Single and paired mutations in a minibinder against a PIN domain-containing protein

The target is a PIN domain-containing protein from Candidatus Hakubella thermalkaliphila, and the binder is a 66-residue minibinder. The structures are computed models, and each effect on binding described here comes from a computed judgement of the interface, not from an experiment.

Target sequence: MLRVVFDTSVYIAAFITHGIPKQVLDLARGRNKKIQLLASVEIMNELGQKLREKFFWPERRIKETIKAITHIAEIIQPQHSLKVLSDEEDNRILECAVGGNADLIVSRDRHLLTLKKYQNIPIVTAVDLLHSVPASCQEQKGEGGSP
Starting binder sequence: MTLEELREEIMERAREEFGPEAVEILEASGQLEPEYLEDLDNEEAQEIFLDDFREYMRELRREAAQ

Backbone model:
């Protein structure tokens, strides 16, 4: 199962647009879960702060939203503070991905996307992730008689 | 701004950026229901919405071409 870190901008788009970022977030939950979401306290704090300060969400809604994410995500405590980029929020994303052995980073941020990858961890859009996970597979191969 | 005025502003921005068929697609999507519009009374939220809607339309067109 792919281990995926979301940039805070991806979470916000999922909650506001009800479009493709929402579809990608939905891959991390339910019985047909396709990805393991990775997050950190630092990422969740930044998400909460943006929802409060830029989008004016009431505190109760912010807390419920973060609780829902942390219920489905694996919470990573990065061992090292990274200083790769000038934007410290982007560095929090990279260190979560490294510390959690992420397979992908999903972002809308031009700075992160311009890197293309960090330590063999690709940085992709929500659309790219959606195309990386089969929505359905009609062909089933069960011909090898395994025990 | 009223929710009706907000809805019309977003529809007009979509038409200007993506063309007139964008209005039909946006209406069919259900993404501008009144309960969702309240989150879009914000310039940054509208920019995020329009960026995502661009990708939404591209995906619909890609699927229809297959």
């Amino acid at each position: 199962m792919l281990r995926v870190v979301f940039d805070t901008s991806v979470y916000i788009a999922a909650f506001i647009t009800h479009g493709i970022p929402k579809q990608v977030l939905d891959l991390a939950r339910g019985r047909n879960k396709k990805i393991q979401l990775l997050a950190s306290v630092e990422i969740m704090n930044e998400l909460g702060q943006k929802l409060r300060e830029k989008f004016f969400w009431p505190e109760r809604r912010i807390k419920e939203t973060i609780k829902a994410i942390t219920h489905i995500a694996e919470i990573i405590q990065p061992q090292h503070s990274l200083k790769v980029l000038s934007d410290e929020e982007d560095n929090r994303i990279l260190e979560c991905a490294v510390g959690g052995n992420a397979d992908l980073i999903v972002s809308r941020d031009r700075h992160l996307l311009t890197l293309k990858k960090y330590q063999n961890i690709p940085i992709v859009t929500a659309v790219d992730l959606l195309h990386s996970v089969p929505a359905s597979c009609q062909e089933q191969k069960g011909e090898g008689g395994s025990p | 701004m009223t929710l009706e005025e907000l809805r019309e502003e977003i529809m007009e921005r979509a038409r200007e950026e993506f063309g007139p068929e964008a209005v039909e697609i946006l209406e069919a999507s259900g993404q501008l229901e009144p309960e969702y519009l309240e989150d879009l009374d914000n310039e940054e939220a509208q920019e995020i919405f329009l960026d995502d809607f661009r990708e939404y339309m591209r995906e619909l067109r890609r699927e229809a071409a297959q």

Variant 1. If p.Glu44Val were made in the starting design, the first incumbent, binding to the target would probably be compromised. Glu44 sits in the binder's helix 4, where it lay against the target's Phe55. The model gave no reliable placement for the valine. Valine is shorter and carries no charge, and either difference may have mattered. The incumbent stayed.

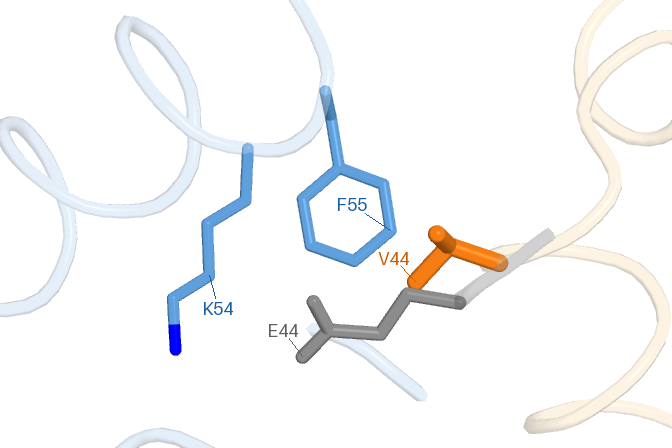
Close-up of p.Glu44Val, with the old side chain gray, the new one orange and the target's Lys54 and Phe55 blue. These views use one predicted model apiece and draw its polar contacts as dashes; a bond that most other predictions lack is treated as absent in the text.

Variant 2. For p.Leu40Gln, predicted binding to the target was far lower than for the incumbent. Leu40, in the binder's helix 3, made only a glancing contact with the target's Ile16, and the glutamine could not be placed with confidence. Swapping a greasy side chain for a polar one is probably unfavorable here, but so slight a contact does not explain so large a loss. The starting design remained the incumbent.

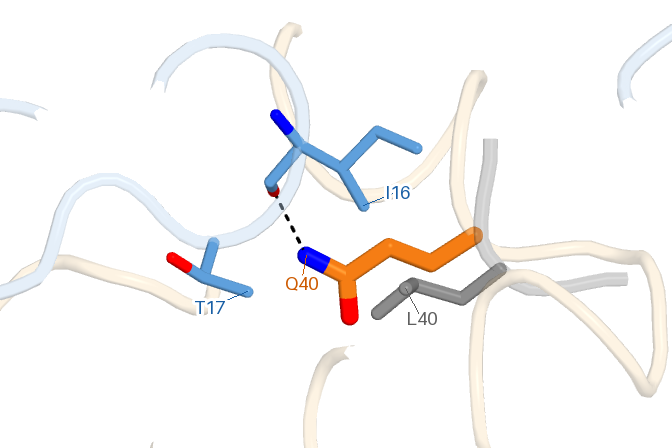
Close-up of p.Leu40Gln, with the target's Ile16 and Thr17.

Variant 3. p.Glu44Gln in the binder was expected to lower affinity for the target. This returned to the helix 4 position beside the target's Phe55, and again the new side chain had no dependable position in the model. Glutamine is nearly the same size as glutamate but neutral, so the loss suggests that the negative charge itself was useful, perhaps because the target's Lys54 is close by. The mutation was dropped.

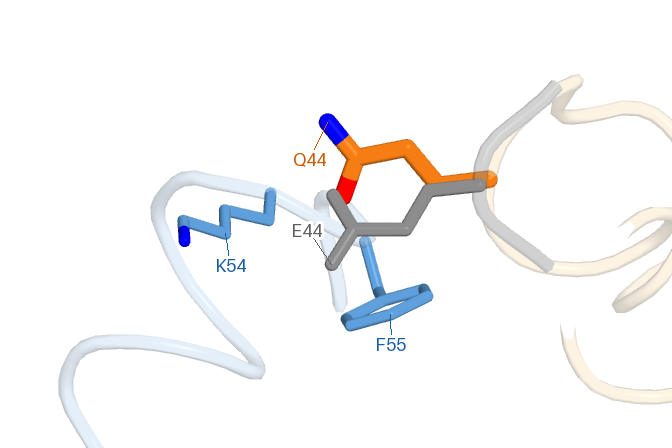
Close-up of p.Glu44Gln, with the target's Lys54 and Phe55.

Variant 4. If p.Asp39Phe and p.Glu55Lys were made together, binding to the target would probably be severely compromised. Asp39, in the binder's helix 3, formed a salt bridge with the target's Arg61, while Glu55, in helix 4, rested against the target's Val127. Neither replacement was modelled reliably. Phenylalanine has no charge to offer Arg61, which may account for part of the loss, but the pair cannot be separated. The incumbent was unchanged.

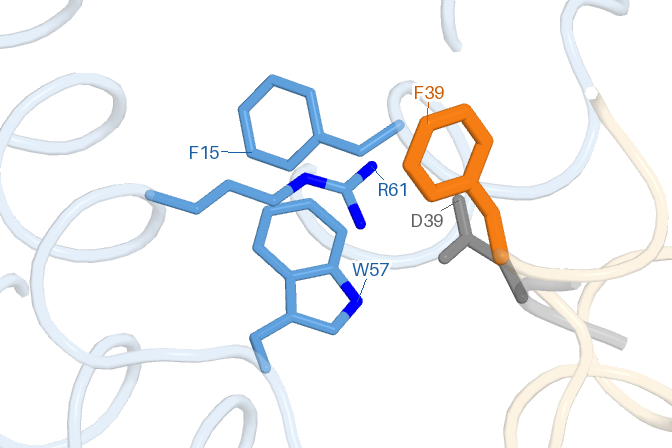
Close-up of p.Asp39Phe, with the variant laid onto the earlier design's pose and the target's Phe15, Trp57 and Arg61 drawn.

Variant 5. For p.Leu60Val, predicted binding to the target was higher. Residue 60 lies in the binder's helix 4 and had no lasting contact with the target, either as leucine or as valine. The contacts therefore leave the gain unexplained. Val60 was carried forward, and this design became the incumbent.

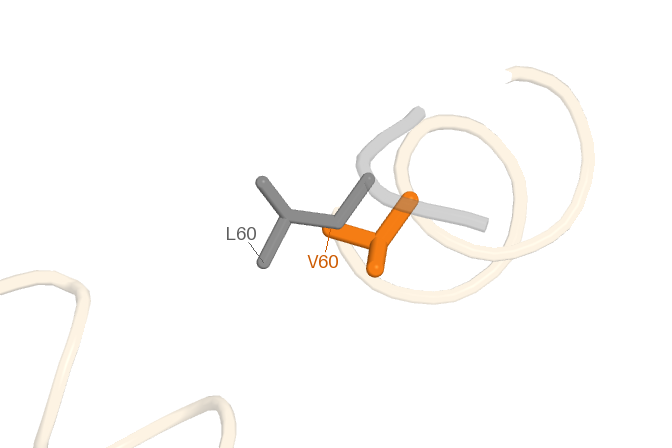
Close-up of p.Leu60Val, where no target residue is close enough to be drawn.

Variant 6. p.Glu44Gln and p.Ala45Val together in the binder were expected to lower affinity for the target sharply. In the new incumbent, Glu44 formed a salt bridge with the target's Lys54 and lay against Phe55, and its helix 4 neighbor Ala45 nestled against the target's Ile16 and Phe55. Neither new side chain settled into a trustworthy position. Neutral glutamine cannot keep the salt bridge, a likely part of the loss, but what the valine contributed is unknown. Both mutations were discarded.

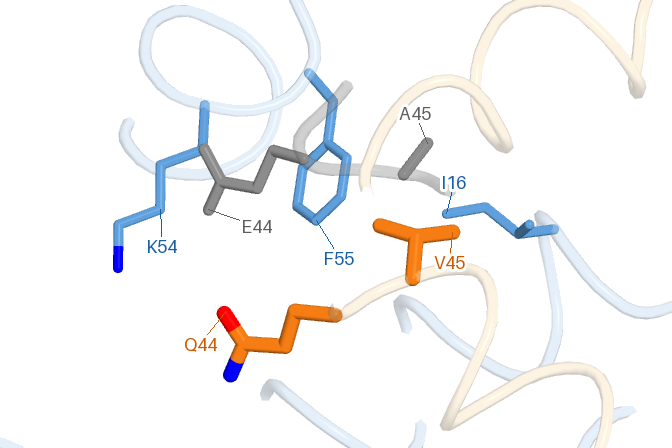
Close-up of p.Glu44Gln and p.Ala45Val, with the target's Ile16, Lys54 and Phe55.

Variant 7. If p.Gln31Thr and p.Asp39Asn were made together, binding to the target would probably be badly compromised. Gln31, in a binder loop, used its side chain to hydrogen-bond to the backbone of the target's Thr17 and also touched His18 and Gly19. Asp39 held its salt bridge with the target's Arg61. The model was unsure of both replacements. Asparagine is close to aspartate in size but neutral, so losing the charge opposite Arg61 probably hurt, though the shorter threonine may have done so too. The incumbent held.

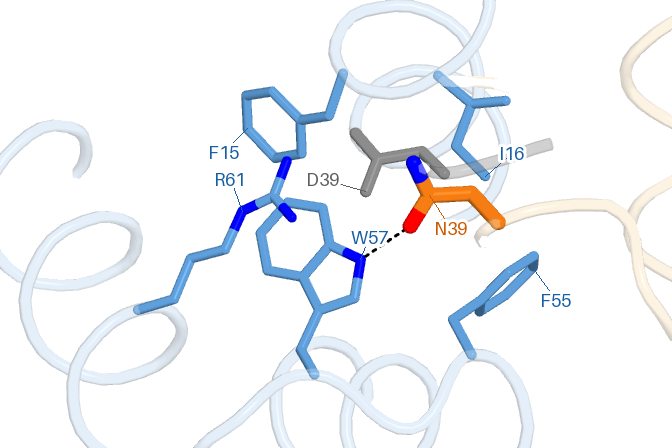
Close-up of p.Asp39Asn, with the target's Phe15, Ile16, Phe55, Trp57 and Arg61.

Variant 8. For p.Asn42Glu, predicted binding to the target was far lower. Asn42 sits in a binder loop, and its side chain hydrogen-bonded to the backbone of the target's Lys54. The glutamate had no clear modelled position. It is longer than asparagine and charged, and probably could not take over that hydrogen bond. Asn42 was kept.

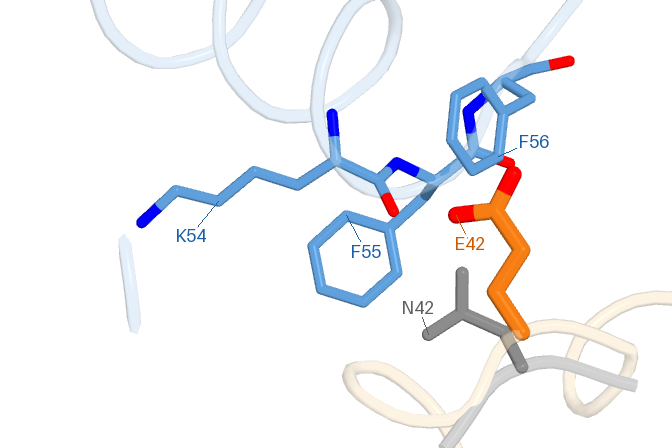
Close-up of p.Asn42Glu, with the variant laid onto the earlier design's pose and the target's Lys54, Phe55 and Phe56 drawn.

Variant 9. p.Glu24Gln and p.Gln31Gly together in the binder were expected to lower affinity for the target greatly. Glu24, in the binder's helix 2, had no lasting contact with the target. Gln31 supplied the loop's hydrogen bond to the backbone of Thr17 and its contacts with His18 and Gly19. Neither replacement was placed reliably. Glycine has no side chain with which to make that bond, which makes it the likelier culprit, though the pair was not split here. The incumbent stood.

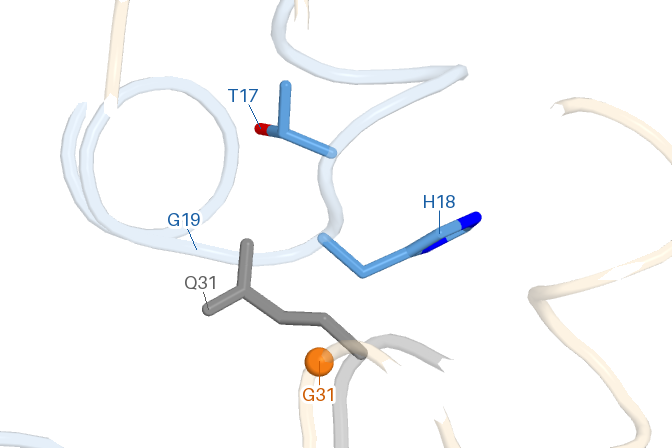
Close-up of p.Gln31Gly, with the target's Thr17, His18 and Gly19.

Variant 10. If p.Tyr36Asn and p.Asp52Tyr were made together, binding to the target would probably be heavily compromised. Tyr36, in the binder's helix 3, lay against the target's His18. Asp52, in helix 4, touched Thr17 and formed a salt bridge with the target's Arg108. Both new side chains were left without a credible position. Tyrosine cannot replace aspartate's charge opposite Arg108, a plausible cost, but the loss of the ring at position 36 may count as well. Neither mutation was retained.

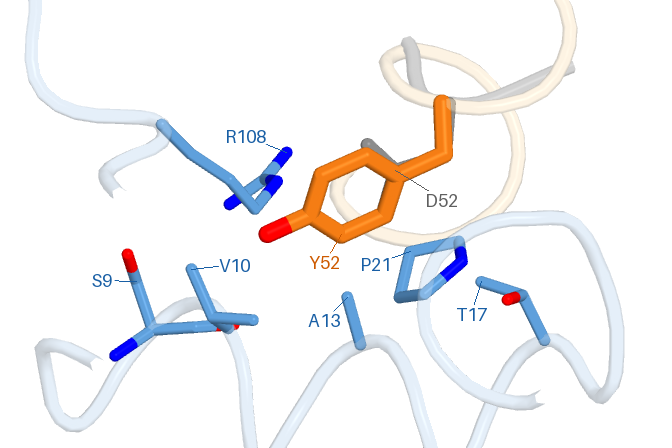
Close-up of p.Asp52Tyr, with the variant laid onto the earlier design's pose and the target's Ser9, Val10, Ala13, Thr17, Pro21 and Arg108 drawn.

Variant 11. For p.Ala45Tyr, predicted binding to the target was far lower. Ala45, in helix 4, sat against the target's Ile16 and Phe55, and the tyrosine could not be positioned with any certainty. Its ring is much larger than alanine's single methyl group and was probably too big for the space. Ala45 stayed in the incumbent.

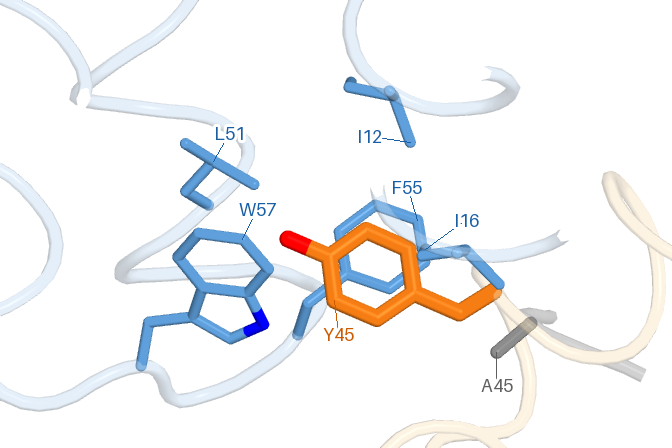
Close-up of p.Ala45Tyr, with the variant laid onto the earlier design's pose and the target's Ile12, Ile16, Leu51, Phe55 and Trp57 drawn.

Variant 12. p.Asp39Leu and p.Glu44Phe together in the binder were expected to lower affinity for the target by a wide margin. Asp39 was paired with the target's Arg61, and Glu44 with the target's Lys54 while also resting on Phe55. The model offered no firm position for either replacement. Both mutations swap an acid for an uncharged, greasy side chain, so two salt bridges were probably lost at once, in shares that cannot be assigned. The incumbent was retained.

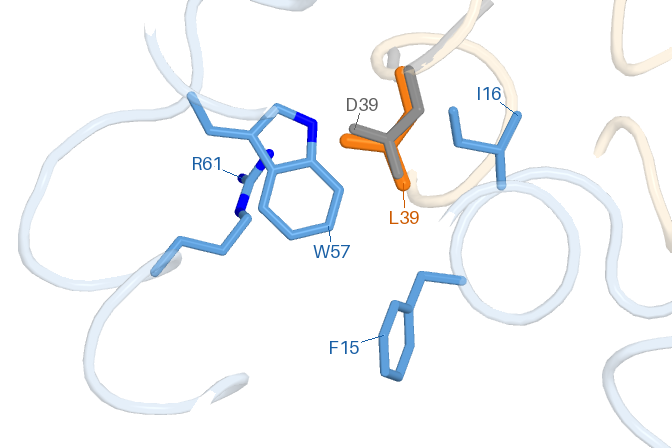
Close-up of p.Asp39Leu, with the target's Phe15, Ile16, Trp57 and Arg61.

Variant 13. If p.Gln31Asn were made, binding to the target would probably be strongly compromised. This mutation tested the loop position alone, where Gln31 hydrogen-bonded to the backbone of the target's Thr17 and touched His18 and Gly19. The asparagine's position was uncertain. It has the same amide group on a shorter side chain, so reach is the likely problem. Gln31 was kept.

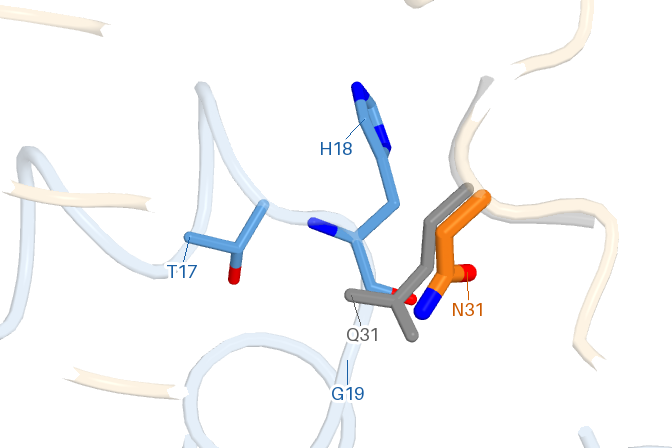
Close-up of p.Gln31Asn, with the target's Thr17, His18 and Gly19.

Variant 14. For p.Glu55Asn and p.Tyr56Ser together, predicted binding to the target was higher. Both residues are in helix 4. Asn55 still rested against the target's Val127, as Glu55 had, whereas Ser56 kept only a trace of Tyr56's contact with Ile20. Elsewhere, Asp52 lost its salt bridge with the target's Arg108, and Glu59 its contact with Ile20. Fewer contacts do not explain a gain, and neither mutation can be credited alone. Both were carried forward in a new incumbent that also kept Val60.

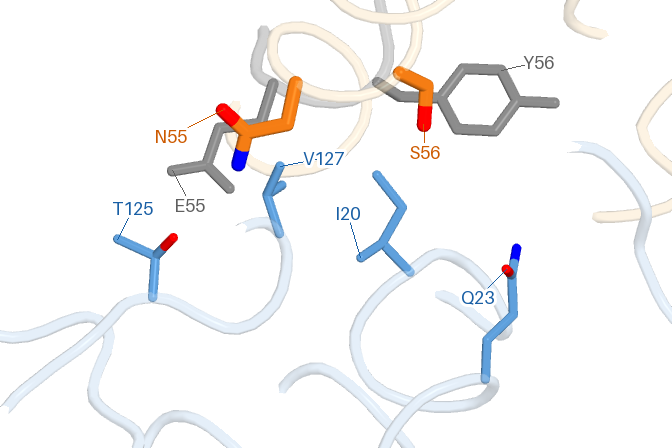
Close-up of p.Glu55Asn and p.Tyr56Ser, with the target's Ile20, Gln23, Thr125 and Val127.

Variant 15. p.Asp41Tyr in the binder was expected to raise affinity for the target. Residue 41, in helix 3, had no lasting contact with the target before or after the change. The one contact gained was elsewhere, a hydrogen bond from the binder's Asp52 to the target's Thr17. That may have helped, but how a tyrosine at position 41 would bring it about is unclear. Tyr41 joined the incumbent.

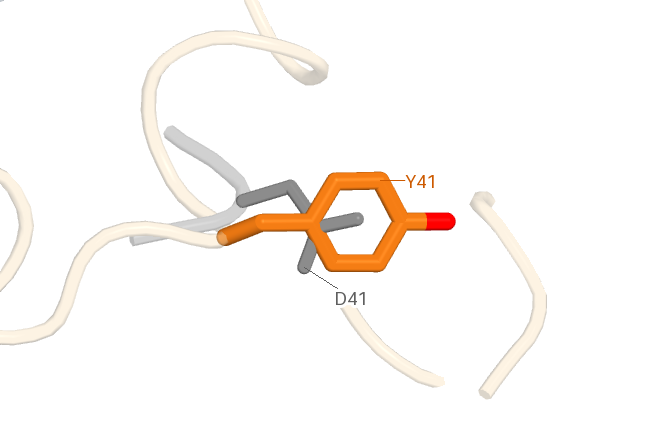
Close-up of p.Asp41Tyr, where no target residue is close enough to be drawn.

Variant 16. If p.Phe49His were made, binding to the target would probably be drastically compromised. Phe49, in helix 4, lay against the target's Thr17, and the histidine had no well-defined place in the model. Histidine's ring is smaller and more polar than phenylalanine's, and that polarity probably suits this contact poorly. Phe49 was kept.

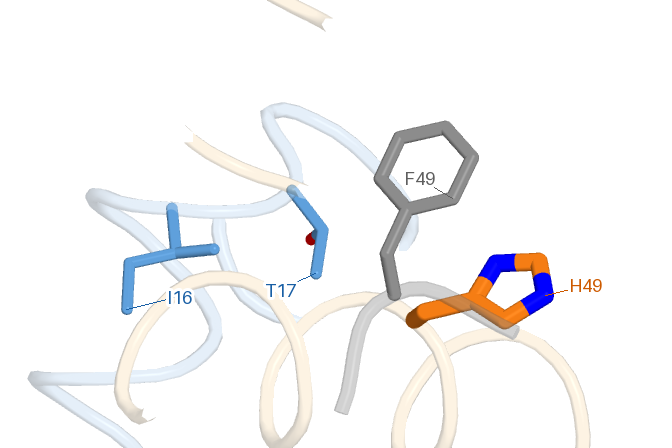
Close-up of p.Phe49His, with the variant laid onto the earlier design's pose and the target's Ile16 and Thr17 drawn.

Variant 17. For p.Phe49Tyr, predicted binding to the target was far lower. Here the new side chain was placed, and Tyr49 still lay against the target's Thr17. What disappeared was nearby: the binder's Gln31 lost both its hydrogen bond to the Thr17 backbone and its contact with His18. Tyrosine differs from phenylalanine only by a polar hydroxyl, which was probably enough to disturb this spot. The mutation was not adopted.

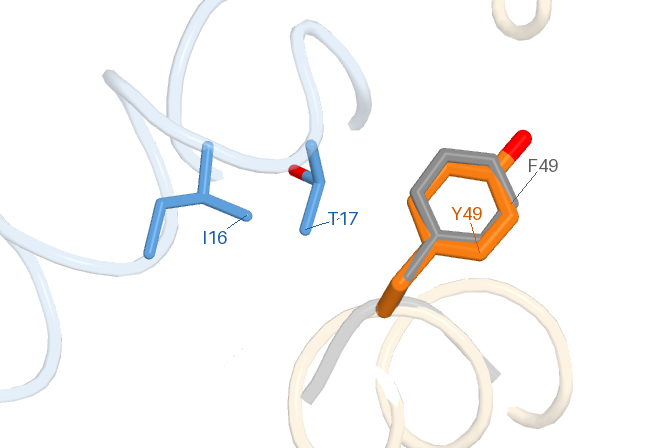
Close-up of p.Phe49Tyr, with the target's Ile16 and Thr17.

The best design overall was therefore the one from variant 15, carrying p.Asp41Tyr, p.Glu55Asn, p.Tyr56Ser and p.Leu60Val. Its predicted binding was far better than that of the starting design, and its interface was modelled with confidence.

Final binder sequence: MTLEELREEIMERAREEFGPEAVEILEASGQLEPEYLEDLYNEEAQEIFLDDFRNSMREVRREAAQ

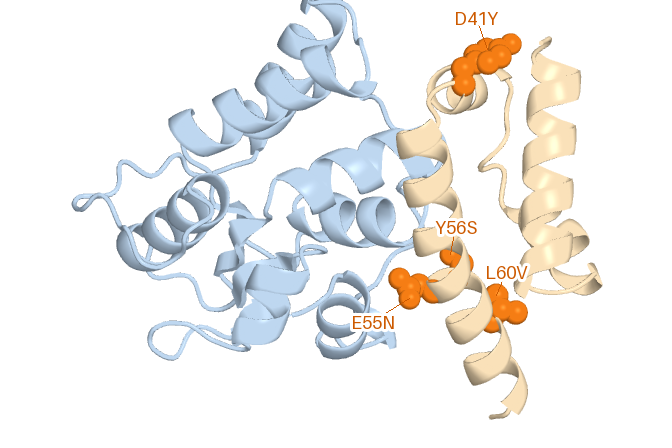
The whole final complex, with the target pale blue, the binder pale orange and the side chains that differ from the starting design shown as orange spheres.

What this target wants from a binder, as far as the predictions go, is a set of well-matched polar contacts around a small nonpolar center. They favor glutamine at binder position 31, long enough to reach the backbone of the target's Thr17; the shorter asparagine failed there on its own. They favor asparagine at 42 for the backbone of Lys54, and glutamate at 44, where neutral glutamine and valine each cost predicted affinity. An acid at 39, facing Arg61, also looks important, though every replacement there came with a second mutation.

In the center, the predictions favor phenylalanine at 49, without added polarity, and a small alanine at 45, where tyrosine was heavily penalized. Leucine at 40 is best left alone, although its contact does not show why. Tyr36 and Asp52 were changed only together, so their separate worth is unsettled, and Ile48 and Glu59, both at the final interface, were never varied.

Not every useful change touched the target. Valine at 60 and tyrosine at 41 each raised predicted affinity without a lasting contact of their own, and asparagine at 55 with serine at 56 did so as a pair. The predictions thus favor keeping the contact residues and looking for gains around them, while avoiding lost acids opposite Arg61 and Lys54, shortened side chains at 31, and bulk at 45.